User: The target is a DUF4823 domain-containing protein from Paraburkholderia, possibly just one domain of it. Where does this 63-residue minibinder sit on it?

Target: MPGLTAKNKAKSFGEDVKKTIIALCVALTACTASYQNQDLAGSGAIPTHLSASSLVYVAMPADGAYESTVYPGSGRTTAQAVAAAFARHGSAVTIADATAPRERVIADARAAGAQFAAVPVISHWEPRATEWSGRPSRMSVSLAMIDVPSGAVVSNVELSGRSRIISFTSTSPDSLLREPIGKYVDGLYSR

Starting binder: DDDYEWWIKFYVVVEDDDGDEYEFYFDYYNDELSFSSDDRDGDDSDKFKRKLKRLMEDFFDGN

Co-folded model of the target and the binder:
């Protein structure tokens, strides 16, 4: 099987990834699984799965906006939904009091004793308050997971929700994201 | 029927020893995981893709 050594000098993921995993911090949305080849597991660069003993710090995102409308409180609502997903697994969770730059989030997470920081960013926040609009509500959140000791981003995903086209009742913005947030966080705890 | 739908998107970049980058795209929708990649063909690339896909499937299937 050519995985690690099928062709000496072969420029392939199996062999080359084994030699070079030292360097990459992900610049774009990435899952921690991208670093789970066998050398990453042995190097400590592969993020550990979370357990109930894992402490999680949740950053405060800026409030969402759509066109020229800012939705006050949407950042806190998002942070609370993220925190609830981790707390459901028994982890202790701290939510930031205010927005902060990445390096301050990491420092505050470290001071709180957290092993991981969850950093949501609202990428789309389009509520439809009136039923006669006929347009769905649409929400999206980018969620980055940071390993606090190293400061490395170990996962980043985009979570989205959309209401059905026809609804006489408006759908709460936070309810659209609760399930994808929960599904992603469940994966962080699963083996 | 549910009154809404949701999905999760992943985008993964891996770099080999020569500095070549490989991009992988996952879309979890309707309880199914879709996978695509910016391919460079090769036996080791195919093995790595299968391993990565299995890890992502385990992540979402949880079992």
């Amino acid at each position: 099987m050519p995985g690690l050594t099928a062709k000496n000098k072969a420029k392939s993921f199996g062999e080359d990834v084994k030699k070079t995993i030292i360097a990459l911090c992900v610049a774009l949305t990435a899952c921690t699984a991208s670093y789970q080849n066998q050398d990453l597991a042995g190097s400590g660069a592969i993020p550990t799965h979370l357990s109930a003993s894992s402490l999680v710090y949740v950053a405060m995102p800026a409030d969402g906006a759509y066109e020229s409308t800012v939705y006050p409180g949407s950042g806190r609502t998002t942070a609370q939904a993220v925190a609830a997903a981790f707390a459901r697994h028994g982890s202790a969770v701290t939510i930031a009091d205010a927005t902060a730059p990445r390096e301050r989030v990491i420092a505050d997470a470290r001071a709180a004793g957290a092993q991981f920081a969850a950093v949501p960013v609202i990428s789309h926040w389009e509520p439809r308050a009136t039923e006669w609009s006929g347009r769905p509500s649409r929400m999206s959140v980018s969620l980055a997971m940071i390993d606090v000791p190293s400061g490395a981003v170990v996962s980043n995903v985009e979570l989205s929700g959309r209401s059905r086209i026809i609804s006489f009742t408006s759908t709460s913005p936070d309810s659209l994201l609760r399930e994808p947030i929960g599904k992603y966080v469940d994966g962080l705890y699963s083996r | 029927d549910d009154d809404y739908e949701w999905w999760i998107k992943f985008y993964v970049v891996v770099e080999d020893d020569d500095g070549d980058e490989y991009e992988f795209y996952f879309d979890y929708y309707n309880d199914e995981l879709s996978f695509s990649s910016d391919d460079r063909d090769g036996d080791d690339s195919d093995k790595f893709k299968r391993k990565l896909k299995r890890l992502m499937e385990d992540f979402f299937d949880g079992n």

Expert: It lies along an exposed target strand and the helix beside it. The binder's first strand pairs with target E158, S160 and R162, while binder W6, I8, F59 and F60 cover the neighbouring surface, including target P180, K183 and Y184. Every structure and binding effect here is a computational prediction, not a measurement.

User: Call the best design so far the reference. Binder D17, in a loop, and L55, in the helix, have no stable target contacts. Does D17→E + L55→E make a stronger predicted partner?

Expert: Yes, a stronger one in the model, and this mutant becomes the reference. E17 stays free and E55 grazes target L40. The binder shifts, so its F59 gains target I46 and its F10 loses target Y184. These small changes don't clearly explain the gain.

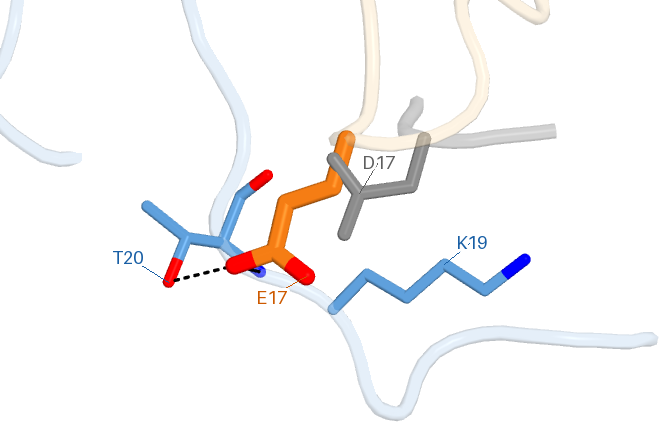
Binder D17→E near target K19 and T20, with the old binder overlaid on the new pose, the old side chain gray, the new one orange and target residues blue. These views use one predicted model apiece and draw its polar contacts as dashes; the discussion ignores those that don't recur across predictions.

User: Binder E17 touches nothing, while helix residue F59 rests on target I46, Y184, G187 and L188. Could E17→Y + F59→Q tighten the modelled hold?

Expert: No, the predicted hold is looser. Y17 makes no contact, and Q59 keeps only I46. A polar amide probably covers this largely nonpolar patch less well than a phenyl ring, though the two substitutions aren't separated.

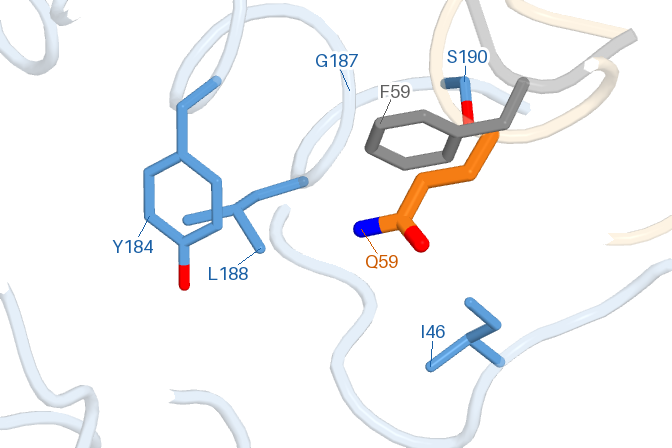
Binder F59→Q with target I46, Y184, G187 and L188.

User: Binder Y11, on the first strand, has no lasting contact, and terminal N63 brushes target R191. Determine whether computed binding rises after Y11→W + N63→D.

Expert: No, computed binding falls. W11 skims target N156 and D63 leaves R191. Binder F10 regains target Y184 and binder V14 meets target A23, so the contacts offer no clear reason for the decline.

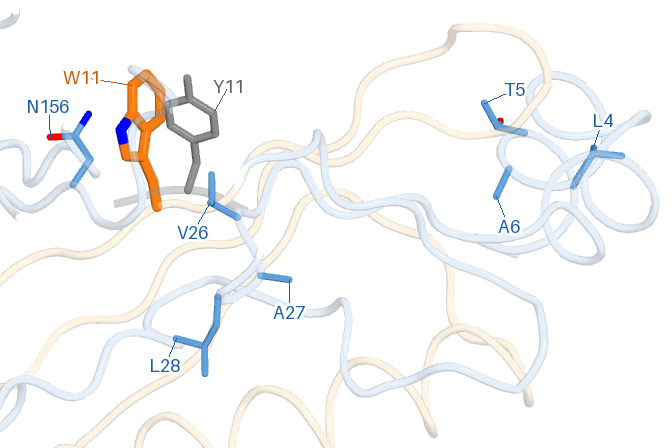
Binder Y11→W with target N156 and nearby V26, A27 and L28.

User: Binder E21, on the second strand, is free of the target, and helix residue K51 grazes target L40. How does E21→W + K51→F look for predicted binding?

Expert: Poor; predicted binding deteriorates. F51 settles against L40, but W21 finds no partner. Trading two charges for aromatic rings may leave greasy surface exposed for little return.

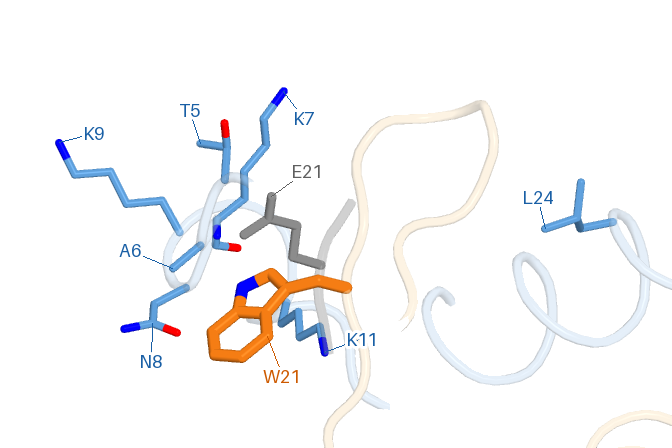
Binder E21→W near target K7, N8, K9 and K11.

User: Binder F35, on the third strand, has no target contact, and G62, in the tail, just reaches target S190. Is F35→I + G62→L bad news for modelled binding?

Expert: No, good news: modelled binding rises, and this is the new reference. Neither new side chain holds a target contact, and binder F59 loses target I46. Any benefit may be indirect, since isoleucine suits strands and leucine restricts a tail more than glycine does.

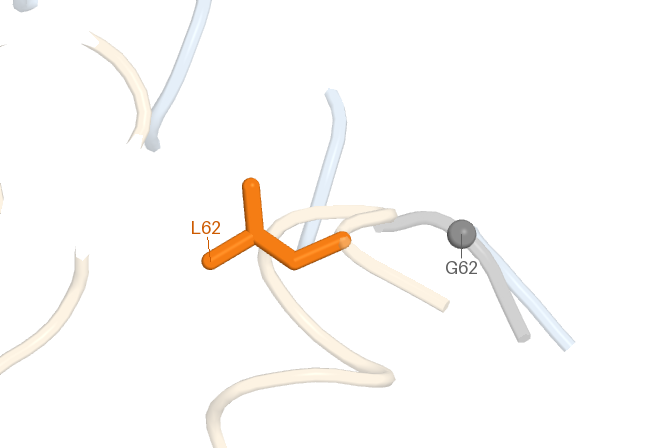
Binder G62→L, with the old binder overlaid on the new pose and no target residue close enough to draw.

User: Binder I8, on the first strand, nestles among target V157, L159, P180, K183 and Y184. V14, further along, and helix residue M56 have no stable contacts. Does I8→T + V14→Q + M56→L give a stronger predicted partner?

Expert: No, a far weaker one in the prediction, with no reliable bound arrangement. I8→T is the natural suspect, because it puts a smaller, polar side chain into a hydrophobic pocket, but the other substitutions may contribute.

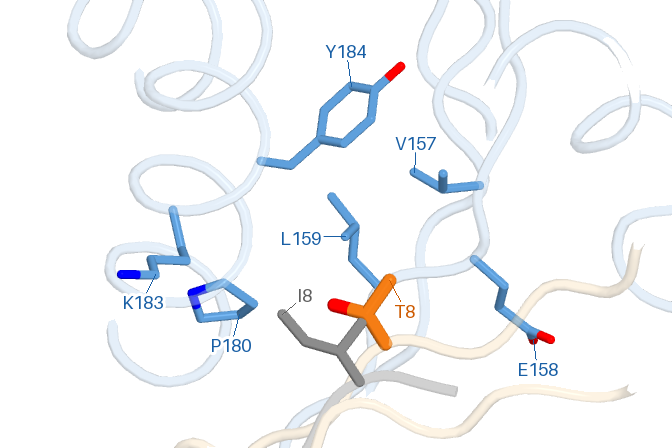
Binder I8→T with target V157, L159, P180, K183 and Y184.

User: Neither binder S34, on the third strand, nor M56 engages the target. Could S34→D + M56→L give a tighter computed hold?

Expert: No, the computed hold loosens. D34 stays free, while L56 gains target I46, so lost contacts aren't the explanation. Aspartate is a poor strand former, and branched leucine may fit differently from flexible methionine.

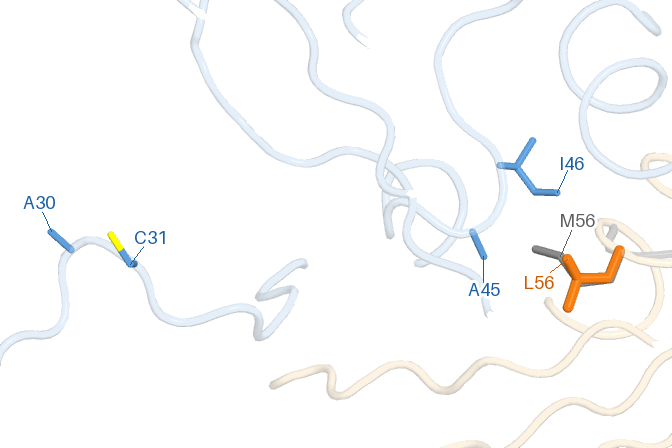
Binder M56→L with target A30, C31, A45 and I46.

User: Binder E15, on the first strand, and D44, in the helix, both lack target contacts. Determine whether predicted binding rises after E15→S + D44→A.

Expert: No, it stays roughly flat in the prediction, so the reference stands. Neither replacement engages the target, which suggests these two acids matter little to the interface.

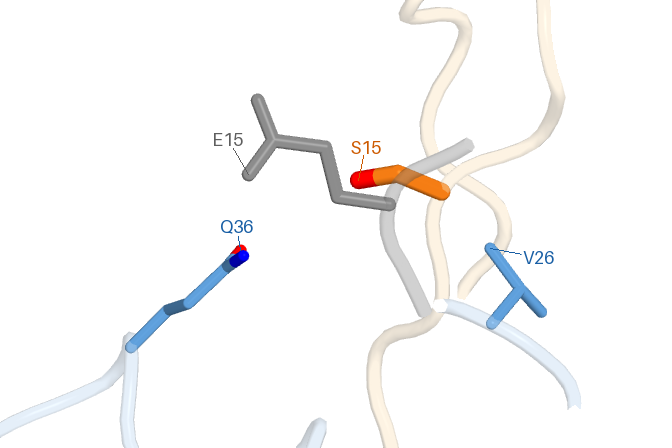
Binder E15→S near target V26 and Q36, with the old binder overlaid on the new pose.

User: Binder Y28, on the second strand, leans on target K183, and K51 now has no steady partner. How does Y28→F + K51→H look in the model?

Expert: Unremarkable, with modelled binding about unchanged, and neither substitution is kept. F28 still meets K183, and H51 is free. The ring probably does the work against the lysine's hydrocarbon stem, with little need for the hydroxyl.

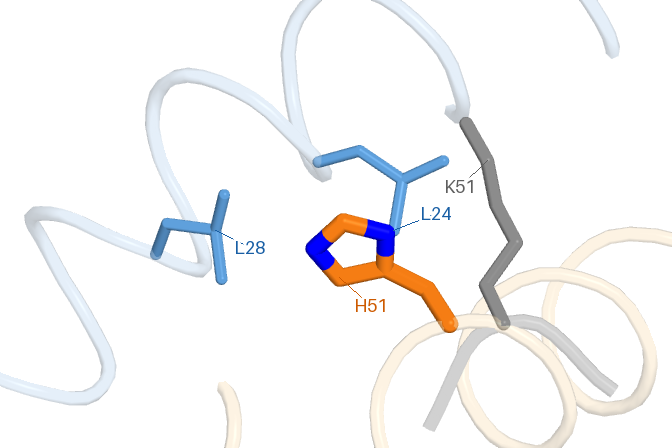
Binder K51→H near target L24 and L28.

User: Binder W7 makes a backbone hydrogen bond to target S160 and lies over S160 and R162, while M56 is unengaged. Is W7→D + M56→L bad news for computed binding?

Expert: Yes, computed binding suffers. D7 keeps the backbone bond but loses the side-chain packing. L56 reaches target I46, and binder V12 reaches target A45. Aspartate could in principle pair with arginine, but no salt bridge appears, and the broad indole likely serves better. M56→L may share the blame.

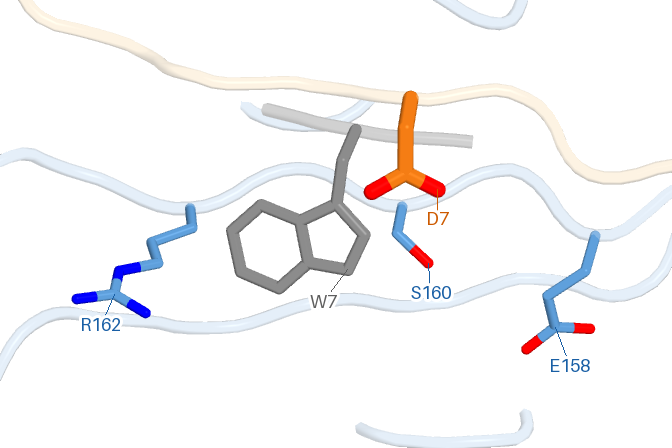
Binder W7→D with target E158, S160 and R162.

User: Binder V14 and M56 still lack stable contacts in the reference. Does the conservative pair V14→I + M56→L make a stronger predicted partner?

Expert: No, a much weaker predicted partner. I14 brushes target I21 and I22, and binder L56 and F59 both meet target I46. The binder sits differently, but these added contacts don't account for so large a drop.

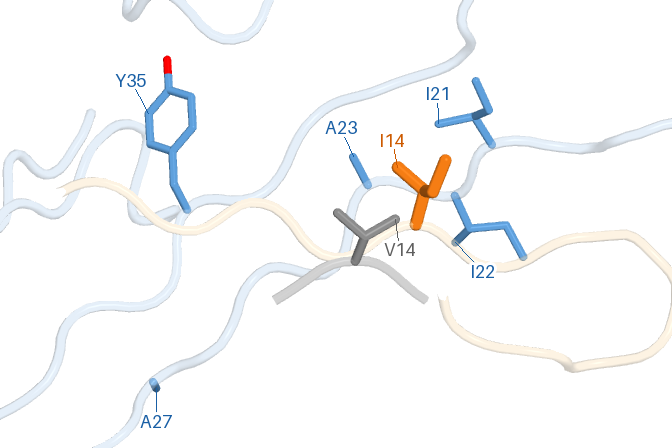
Binder V14→I with target I21, I22 and A23.

User: Could D44→K + M56→L, at two binder helix positions without target contacts, tighten the modelled hold?

Expert: No, the modelled hold is looser. K44 finds no partner, and L56 rests on target A45. The charge reversal could matter, but M56→L keeps recurring in mutants that fare worse, which makes it suspect.

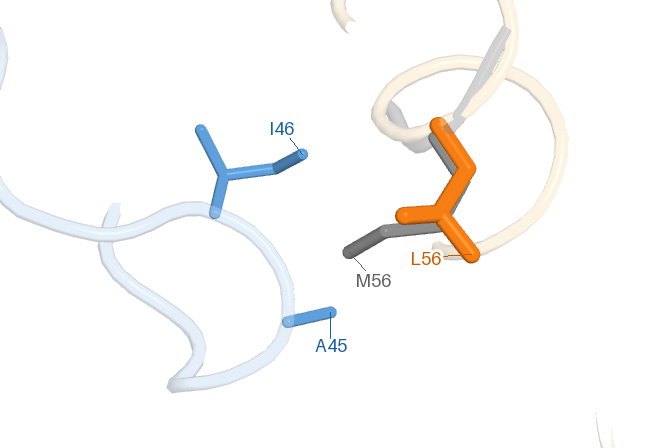
Binder M56→L with target A45 and I46, the old binder overlaid on the new pose.

User: Binder D3, in the opening loop, forms a backbone hydrogen bond with target R164. Helix residue F60 lies against target K183 and also makes a backbone hydrogen bond with it. Determine whether expected binding rises after D3→R + F60→E.

Expert: No, expected binding falls sharply, and the model finds no convincing placement. Arginine beside R164 may be repelled, and glutamate, despite complementing K183 in charge, lacks a ring to cover its stem. Either could be responsible.

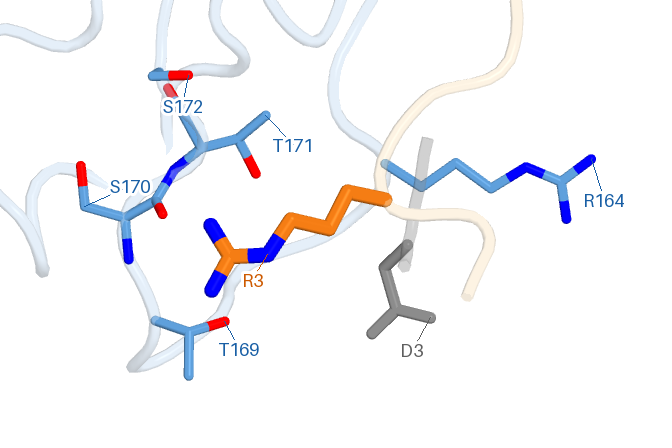
Binder D3→R with target R164, T169 and T171, the mutant overlaid on the reference pose.

User: Binder F48, in the helix, has no stable target contact, and nor does M56. How does F48→A + M56→L look for predicted binding?

Expert: Poor; predicted binding worsens. A48 stays free, and L56 again meets target I46. Removing a large ring might weaken the binder's own core, though that can't be separated from the effect of L56.

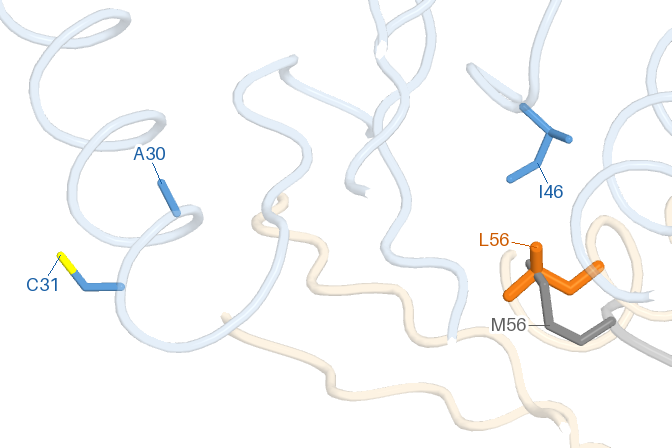
Binder M56→L with target A30, C31 and I46.

User: Binder D44 is clear of the target, and F60 sits on target K183. Is D44→E + F60→Q bad news in the model?

Expert: Yes, modelled binding suffers badly, with no dependable bound structure. D44→E is a mild change, and both mutants that make position 60 polar lose their placement. That points to a need for the phenyl ring, without isolating it.

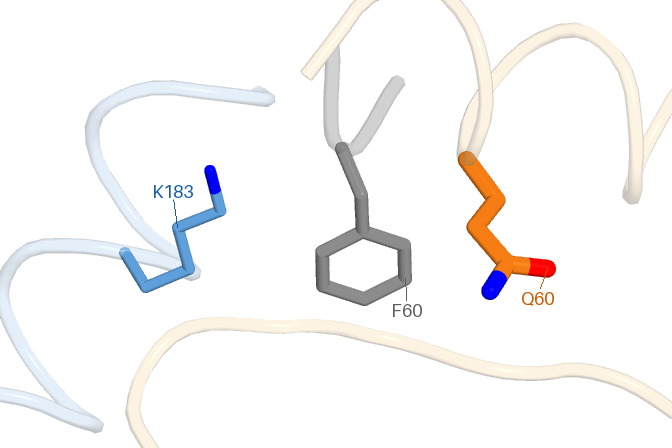
Binder F60→Q with target K183, the mutant overlaid on the reference pose.

User: Binder D1, at the N-terminus, V14 and D44 all lack steady target contacts. Does D1→S + V14→Q + D44→S give a stronger predicted partner?

Expert: Yes, a stronger one by the prediction, and it becomes the reference. The binder shifts, yet none of the new residues engages the target, so the cause is unclear. Shedding two negative charges and a hydrophobic side chain may help indirectly. Q14 is evidently tolerable here, which strengthens the suspicion against its earlier companions, I8→T and M56→L.

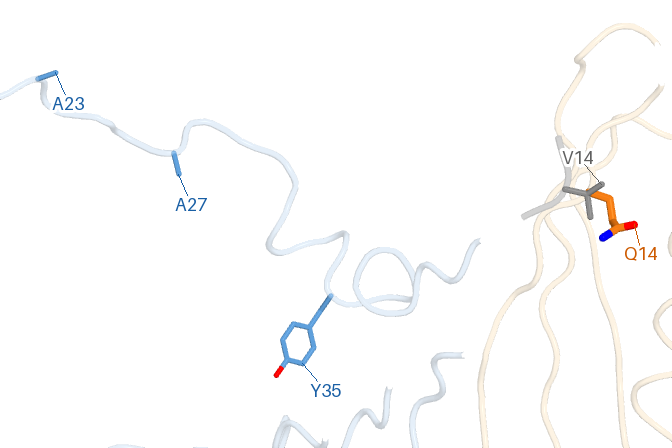
Binder V14→Q near target A23, A27 and Y35.

User: Binder Y11 remains free, while M56 now rests on target I46. Could Y11→N + M56→F give a tighter computed hold?

Expert: No, the computed hold stays similar, and the reference is unchanged. N11 meets target T32, and F56 lies against target Y35 instead of I46. The new contacts may simply offset the old one, and position 56 seems able to accept a ring.

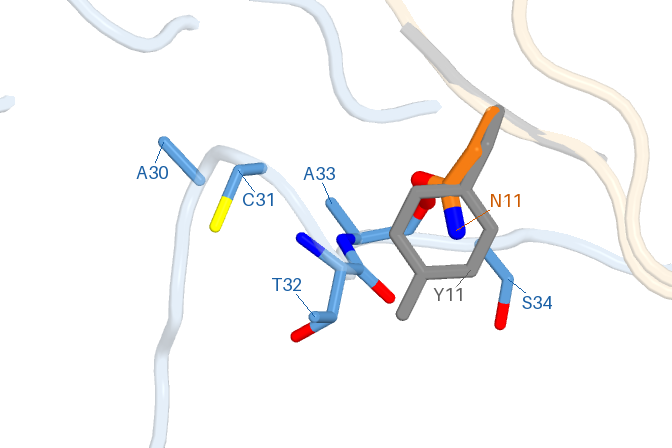
Binder Y11→N near target C31, T32 and A33, with the old binder overlaid on the new pose.

User: Binder F10, on the first strand, touches target V157, Y28 touches target K183, and loop residue D61 is free. Determine whether predicted binding rises after F10→M + Y28→L + D61→G.

Expert: No, predicted binding falls. M10 reaches both V157 and target Y184, L28 keeps K183, and G61 stays free, but binder I8 loses Y184. Replacing two flat rings may disturb the packing around I8, and glycine may loosen the tail.

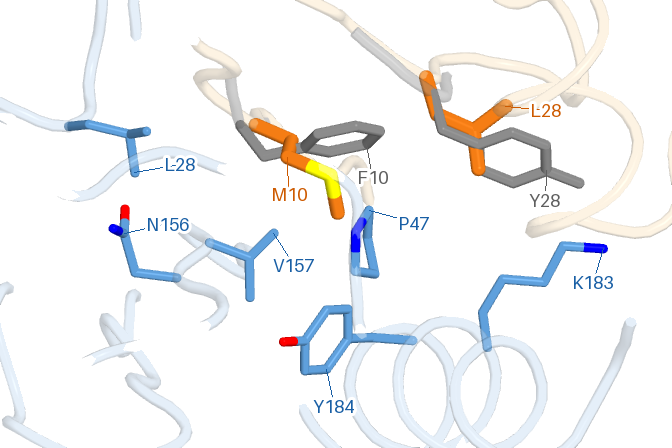
Binder F10→M + Y28→L with target V157, K183 and Y184, the old binder overlaid on the new pose.

User: Which design comes out best overall?

Expert: The one carrying D1→S + V14→Q + D17→E + F35→I + D44→S + L55→E + G62→L. Its predicted binding is far better than the start's, and its interface is modelled with confidence.

Final binder: SDDYEWWIKFYVVQEDEDGDEYEFYFDYYNDELSISSDDRDGDSSDKFKRKLKREMEDFFDLN

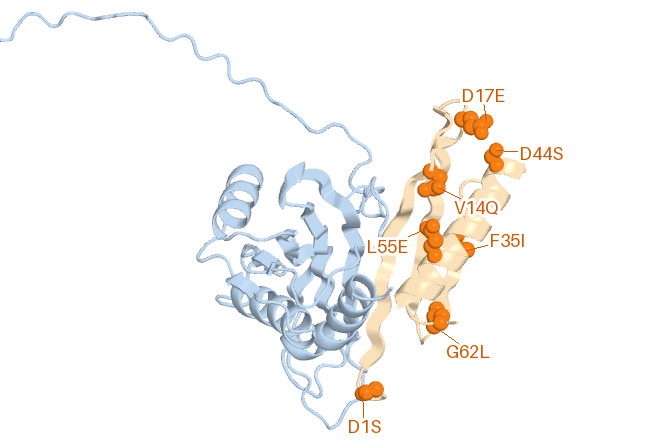
The whole final complex, with the target pale blue, the binder pale orange and side chains that differ from the start as orange spheres.

User: So what does this target want from a binder?

Expert: The predictions favor a paired strand backed by hydrophobic packing. Binder D3, E5, W7 and K9 make backbone hydrogen bonds with target R164, R162, S160 and E158, respectively. Acidic E5 adds a salt bridge to R162, and aromatic W7 covers that arginine. Binder Y4 and W6 lay rings against the target helix at L176, E179 and P180, although positions 4 to 6 are never varied.

The models also favor hydrophobic I8 in the pocket by target V157, L159 and Y184, with binder F10 alongside. They favor phenylalanine at 59 over target Y184, G187 and L188, and rings at 28 and 60 against target K183. Tyrosine and phenylalanine both appear acceptable at 28.

They argue against polar replacements at binder 7, 8, 59 and 60, and against leucine at 56, though each appears only in combination. Extra nonpolar contacts at the rim don't reliably help. The predicted gains come from substitutions outside the central interface that leave its strand pairing and key side chains in place.